Side-chain choices in a minibinder for a Nudix hydrolase domain

Target, a Nudix hydrolase domain-containing protein from Phyllobacteriaceae (possibly a single domain of it): MRSALRPSTLRSSPTPTVMERTRYGALPWRRTKQGEIKILLVTSRDEERWQLPSALTSDDRTPRQMAMTEAFEKAGVFGHLDPNPLGSYTSVLARPSTVVLYGLKVRGTLTHWPERVRRKRRWFFLNDAANAVTDLELKRLFSSLDANPGFLEPLREAA

Starting binder, 83 residues: MTKEEKRKIAAELLKEFQKKSNPDKITEAAKKAAKKIMKDLGISKSELLQVIFDLFEEGEIEIDFFESLLDILFKYYKKIKKQ

Predicted structure:
Amino acid sequence: MRSALRPSTLRSSPTPTVMERTRYGALPWRRTKQGEIKILLVTSRDEERWQLPSALTSDDRTPRQMAMTEAFEKAGVFGHLDPNPLGSYTSVLARPSTVVLYGLKVRGTLTHWPERVRRKRRWFFLNDAANAVTDLELKRLFSSLDANPGFLEPLREAA
Amino acid sequence: MTKEEKRKIAAELLKEFQKKSNPDKITEAAKKAAKKIMKDLGISKSELLQVIFDLFEEGEIEIDFFESLLDILFKYYKKIKKQ
């Protein structure tokens, strides 16, 4: 599924249509001192599931604005959001939706944030994150990133 | 004044406050900008947050100013939630 994460294919999504619900979210990540990748997950409101922060499309926001806002409000993190999506997956919670994800290189975390009292947050190594989530497409995404973590870092221009 | 016009004015004010500040006064500039914008334009924290993300995404404000704005809005948000 690594090729399904190519950013350019997600920009043509029919997000504004009434036929399919679209959510935009962030995959917050950081590198440990040992060079390993950890990602941040938050619990659902009922605290039964680990998930990525996301929200439904809004008329007043771009996809990247929505991803950044959700990371701040649900997870209390901020940083540099990738210009292009990492990919998408289908969420089957209350209503099926496509979740378009942006990588978010975390520059800082807050100890108090908007949804702190309603949600827990935790840093996971990628393999542990894959085990913690129940959605098969998310498991595959995290396993794929674990095998090739370079997909999380934006390509730098040739020097 | 429309929401779009308020957002445009807020964006210009944020850029001007950053431009006029010294690096050592970034936090003060962010505080003054956020308070002035919310008071004078009647823009909510949520709307101002969107303007801030837009400017950061476009490269119009630097990371230090961006981080200071988020810290100030979070402190302001926390105060409201406790009341």

The target site spans helical residues Arg64, Gln65, Met68, Thr69, Phe72 and Glu73, strand residues Phe78 to Leu81 and Arg107, and loop residues Arg61, Leu110 and His112 to Pro114. All structures and outcomes here are computed predictions, untested by experiment.

Each step is compared with the parent sequence, the best design so far, which changes only when a variant is carried forward. Residues belong to the binder unless called the target's. The starting binder cannot be placed reliably on the target.

1. What is p.Phe74Trp, in helix 4, likely to do to binding? Prediction: likely nothing. Neither aromatic residue gives a dependable pose, so there are no contacts to compare.

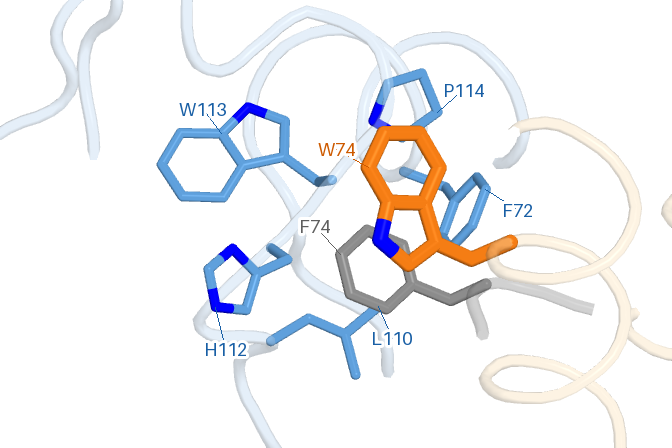
Mutation p.Phe74Trp near target His112, Trp113 and Pro114, with the old side chain gray, the new one orange and target residues blue. The close-ups each come from a single predicted structure, whose polar contacts are dashed; the discussion ignores those that don't recur across predictions.

2. If p.Phe56Asp, in helix 3, were the only difference, would predicted binding remain the same? Prediction: no, it would decrease. A charge replaces a hydrophobic ring, but with both poses uncertain, contacts cannot explain the loss.

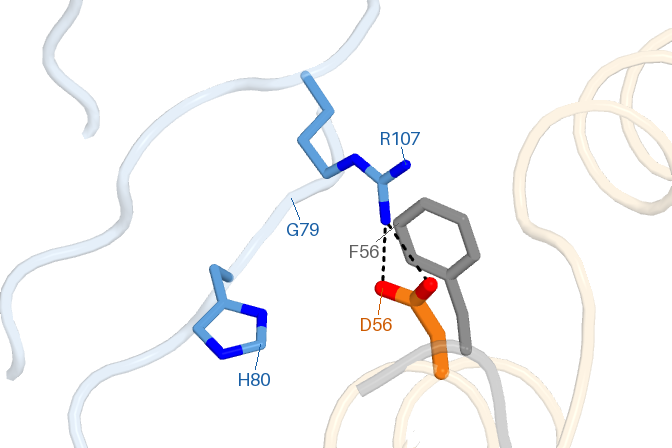
Overlay of p.Phe56Asp near target Gly79, His80 and Arg107.

3. Does p.Lys81Tyr, late in helix 4, favour binding or disfavour it? Prediction: neither, it seems. The binder still has no settled position.

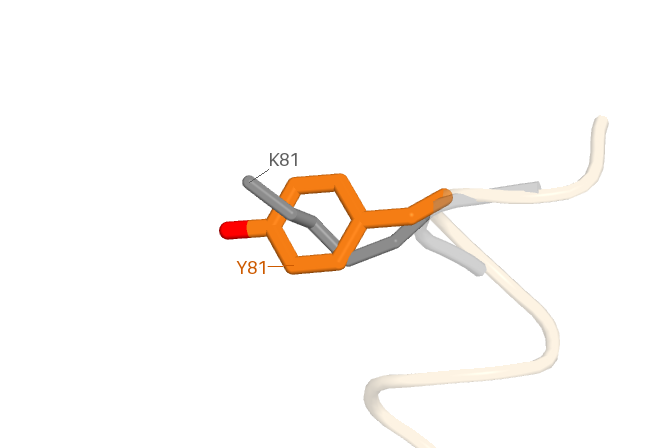
Overlay of p.Lys81Tyr, with no target residue close enough to draw.

4. Is p.Gln50Trp/p.Phe56Leu/p.Phe74Trp, across helices 3 and 4, a favourable change? Prediction: no, unfavourable. The pose remains unresolved, and no single mutation can be blamed.

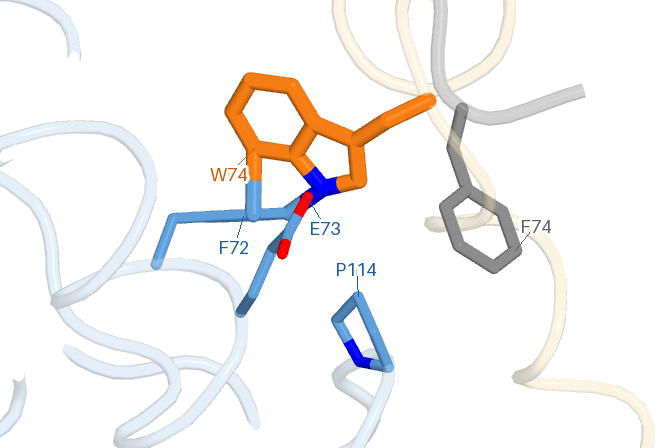
Overlay of p.Phe74Trp near target Phe72, Glu73 and Pro114.

5. Would the p.Glu67Gly variant, altered in helix 4, bind better or worse than the parent sequence? Prediction: better, and it is carried forward. A credible pose emerges, with Gly67 just brushing target Phe78 and Leu110. Removing a charged side chain may let the helix approach this hydrophobic patch.

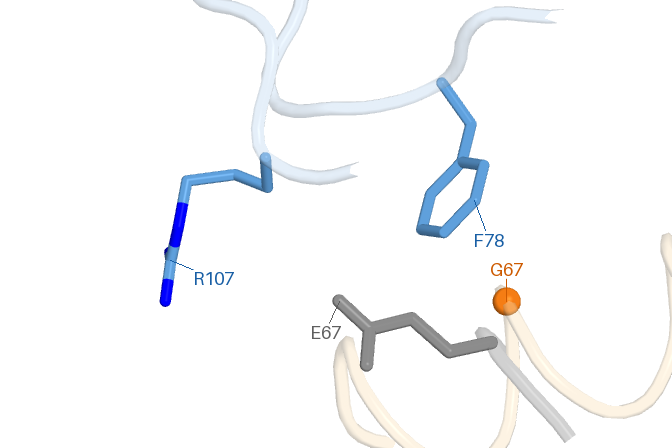
Mutation p.Glu67Gly near target Phe78 and Arg107.

6. Phe74 now rests against target His112, Trp113 and Pro114. What is p.Phe74Trp likely to do to binding in this setting? Prediction: likely enhance it, so it is kept. Tryptophan retains these contacts and hydrogen-bonds to the backbone of target Trp113, which phenylalanine's ring cannot do. The mutation, neutral in step 1, seems to need a seated binder.

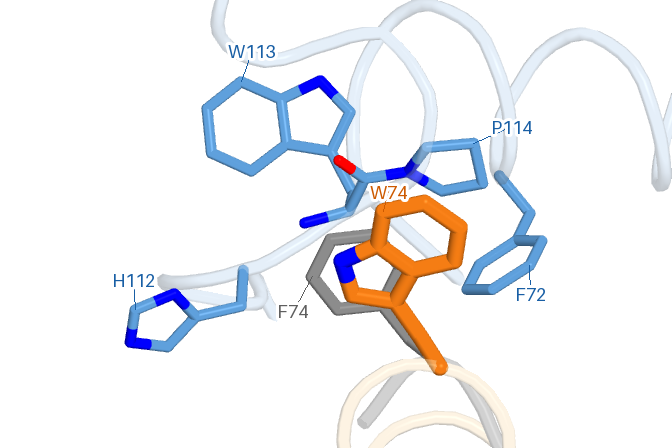
Mutation p.Phe74Trp beside target His112, Trp113 and Pro114.

7. Phe56 lies against target Met68, Gly79 and His80. With p.Phe56Lys, would predicted binding remain the same? Prediction: no, it would decrease sharply. The pose becomes unreliable. A flexible, charged chain is probably a poor substitute for a flat, nonpolar face over this strand.

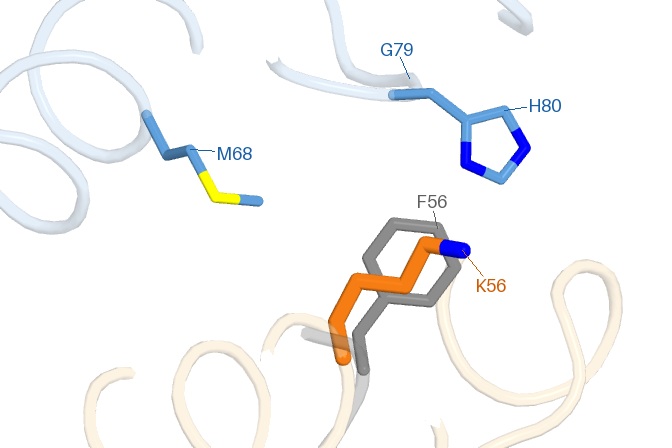
Overlay of p.Phe56Lys near target Met68, Gly79 and His80.

8. Phe66, in helix 4, contacts target Met68 and Phe78. Does p.Phe66Thr favour binding or disfavour it? Prediction: favours it greatly, giving a new parent sequence. Thr66 keeps only the target Phe78 contact, and the binder shifts. Gln50 meets target Gln65 and hydrogen-bonds to target Thr69, Phe56 trades target Met68 for Phe78, and Asp71 leaves target Leu110. The bulky ring may have prevented this fit.

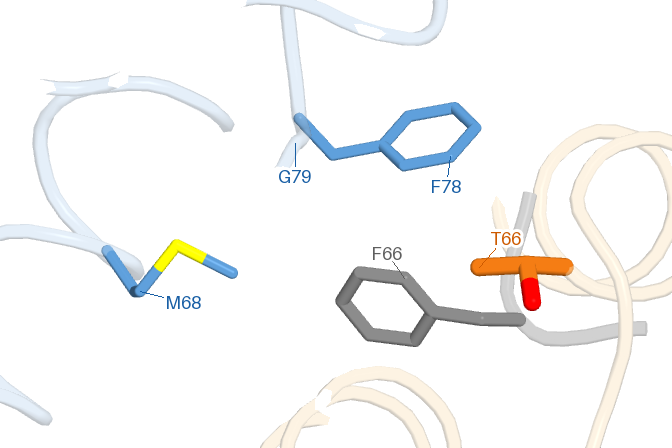
Mutation p.Phe66Thr beside target Met68, Phe78 and Gly79.

9. Phe56 now covers target Phe78, Gly79, His80 and Arg107. Is p.Phe56His a favourable change? Prediction: no, strongly unfavourable. His56 hydrogen-bonds to the backbone of target Gly79, and Asp54 to target Gln65, but the ring's packing disappears. Polar bonds apparently cannot replace broad hydrophobic coverage here.

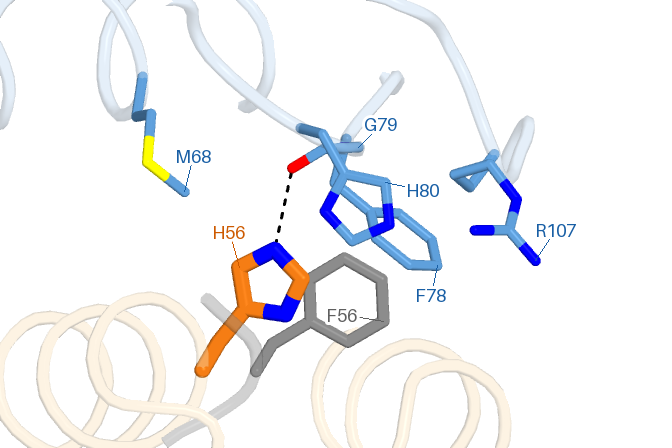
Mutation p.Phe56His beside target Phe78, Gly79, His80 and Arg107.

10. Ser46, in helix 3, hydrogen-bonds to target Arg61. Would the p.Ser46Trp variant bind better or worse? Prediction: neither; about the same, and serine stays. Tryptophan loses the bond and only grazes target Arg61 and Thr69, suggesting a tolerant edge position.

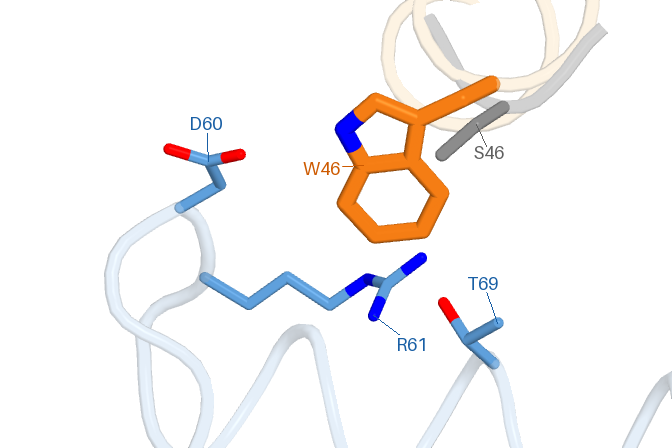
Mutation p.Ser46Trp near target Asp60, Arg61 and Thr69.

11. Lys45, in helix 3, has no lasting contact with the target. What is p.Lys45Tyr likely to do to binding? Prediction: likely enhance it, and tyrosine is adopted. Tyr45 hydrogen-bonds to target Glu73. Its stiffer side chain may hold a donor in place better than lysine's mobile one.

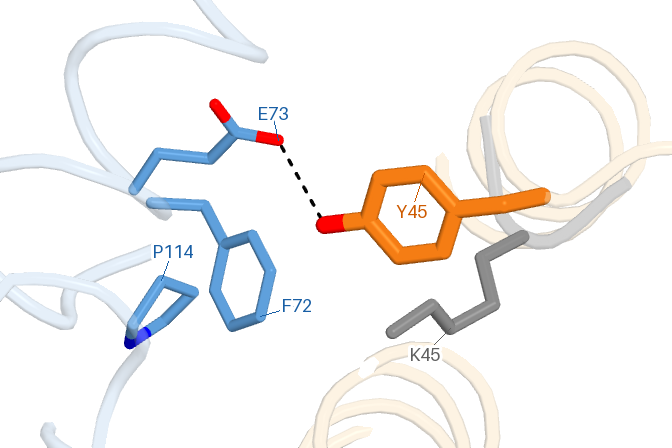
Mutation p.Lys45Tyr near target Phe72, Glu73 and Pro114.

12. Phe53 sits on target Met68, Thr69 and Phe72. Glu57 forms a salt bridge with target Arg64, touches target Met68 and hydrogen-bonds to the backbone of target Leu81. Leu70 nestles against target Phe72, Phe78 and Leu110. With p.Phe53Tyr/p.Glu57Ile/p.Leu70Tyr, would predicted binding remain the same? Prediction: no, it would fall steeply. No reliable pose survives. Isoleucine cannot form the salt bridge, and the tyrosines may crowd the interface, but these effects are not separated.

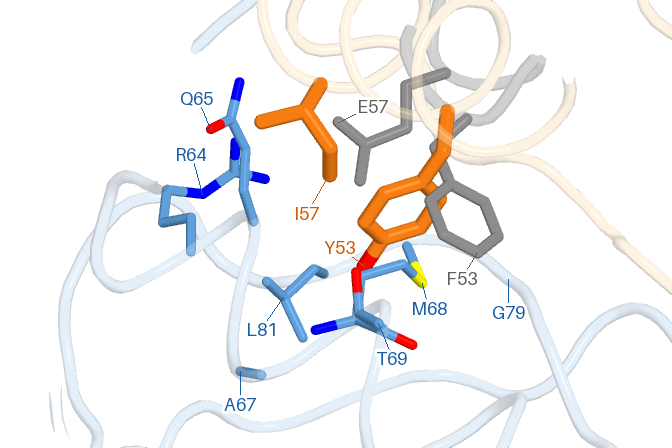
Overlay of p.Phe53Tyr and p.Glu57Ile near target Arg64, Met68, Thr69 and Leu81.

13. Leu49 leans on target Thr69 and Phe72, while Gly67 skims target Phe78 and Leu110, which Leu70 also contacts. Does p.Leu49Ile/p.Gly67Asn/p.Leu70Ala favour binding or disfavour it? Prediction: disfavours it heavily. The binder's placement becomes uncertain. Lost hydrophobic bulk at 70, a polar group at 67 and altered branching at 49 could each contribute.

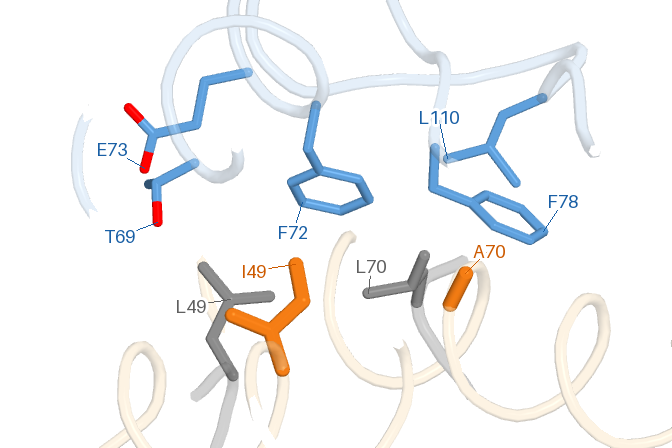
Mutations p.Leu49Ile and p.Leu70Ala near target Thr69, Phe72, Phe78 and Leu110.

14. Phe53, in helix 3, contacts target Met68, Thr69 and Phe72. Is p.Phe53Trp a favourable change? Prediction: neutral, so phenylalanine remains. Trp53 additionally reaches target Phe78 and hydrogen-bonds to target Thr69. However, Gln50 swaps its bond to target Thr69 for one to the backbone of target Asp60, and Glu57 loses target Met68. Gains and losses seem to cancel.

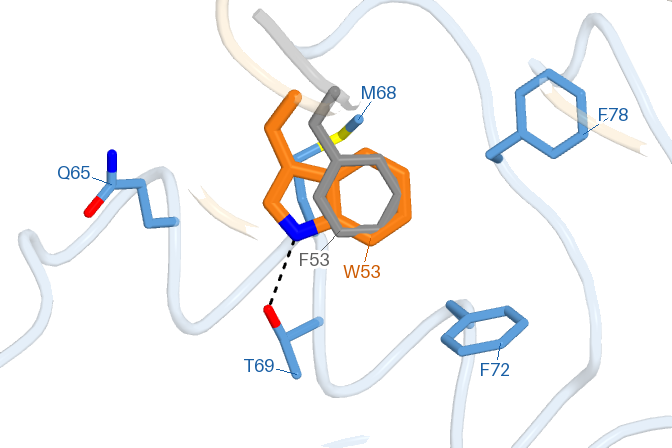
Mutation p.Phe53Trp among target Met68, Thr69, Phe72 and Phe78.

15. Leu70, in helix 4, fits against target Phe72, Phe78 and Leu110. Would p.Leu70Tyr alone bind better or worse? Prediction: worse. Tyrosine keeps those partners, but helix 3 contacts rearrange. Tyr45 gains target Phe72 and Phe53 trades it for target Leu81, while Gln50 loses its bond to target Thr69 and Glu57 its contact with target Met68. The ring is probably too bulky.

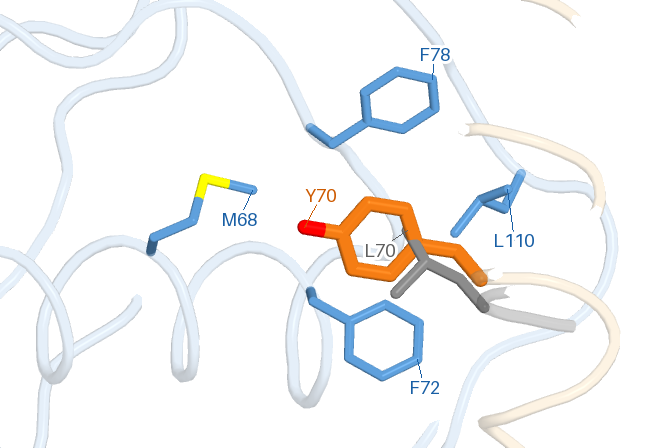
Mutation p.Leu70Tyr among target Phe72, Phe78 and Leu110.

16. At the same hydrophobic patch, what is p.Leu70Val likely to do to binding? Prediction: likely diminish it greatly. Valine reaches only target Phe72. Although Phe53 gains target Phe78, Tyr45 loses its bond to target Glu73, Leu49 leaves target Thr69 and Trp74 leaves target His112. The shorter side chain appears to underfill the patch and loosen its surroundings.

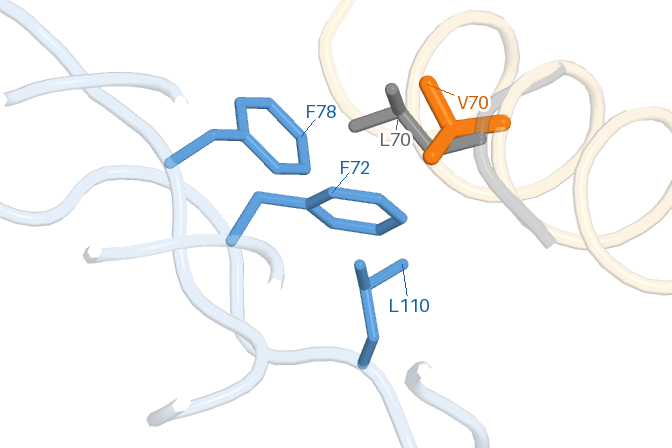
Mutation p.Leu70Val near target Phe72, Phe78 and Leu110.

17. Ile63, in helix 4, touches target Phe78 and Arg107, whereas Lys15 in helix 1 and Ile72 in helix 4 make no consistent target contact. With p.Lys15Ile/p.Ile63Asp/p.Ile72Ala, would predicted binding remain the same? Prediction: no, it would increase, and all three are kept. Asp63 gives up target Phe78 but adds a salt bridge to target Arg107, while Ile15 and Ala72 stay off the interface. Lys75 gains target His112 as Trp74 loses it, and Leu49 leaves target Thr69. The charge pair is a plausible cause, though no variant isolates it.

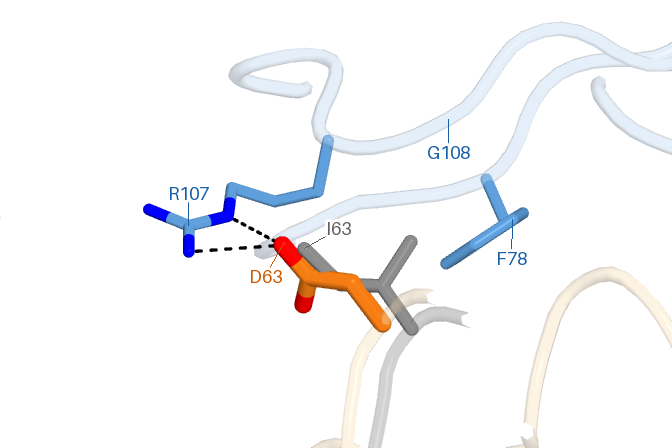
Mutation p.Ile63Asp near target Phe78, Arg107 and Gly108.

18. Leu70 still lies against target Phe72, Phe78 and Leu110. Does p.Leu70Phe favour binding or disfavour it? Prediction: disfavours it. Phenylalanine keeps the same partners and Asp71 gains a hydrogen bond to target His112, so the contacts do not explain the decline. Together with tyrosine's result, it suggests that rings fit here less well than leucine.

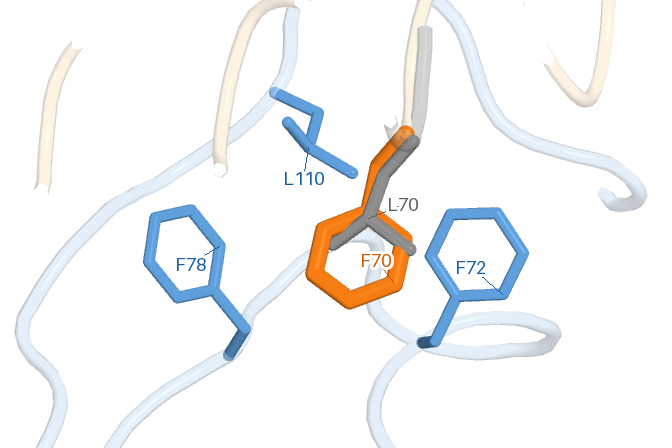
Mutation p.Leu70Phe among target Phe72, Phe78 and Leu110.

The best design comes from step 17. It has a confidently modelled interface and is predicted to bind far better than the start. It carries p.Lys15Ile/p.Lys45Tyr/p.Ile63Asp/p.Phe66Thr/p.Glu67Gly/p.Ile72Ala/p.Phe74Trp.

Final binder: MTKEEKRKIAAELLIEFQKKSNPDKITEAAKKAAKKIMKDLGISYSELLQVIFDLFEEGEIEDDFTGSLLDALWKYYKKIKKQ

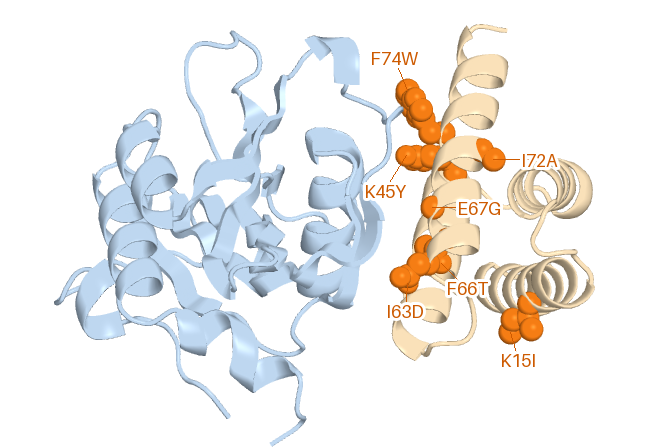
The whole final complex, with the target pale blue, the binder pale orange and side chains that differ from the start as orange spheres.

The predictions favour a closely fitted hydrophobic centre on helices 3 and 4. Leu70 suits target Phe72, Phe78 and Leu110, and Phe56 covers target Phe78 to His80 and Arg107. Position 53 takes phenylalanine or tryptophan over target Met68, Thr69 and Phe72, with Leu49 alongside. Near target Phe78, small residues do better: threonine at 66 and glycine at 67. Tryptophan at 74 suits the target's Trp113 and Pro114 loop.

Around this centre, the favoured design pairs Tyr45 with target Glu73, Gln50 with target Thr69, Glu57 with target Arg64 and Asp63 with target Arg107, though only Tyr45 is tested alone. Ser46, bonded to target Arg61, seems less critical. The predictions argue against charged or polar residues at 56, a shorter or aromatic side chain at 70, phenylalanine at 66 and glutamate at 67.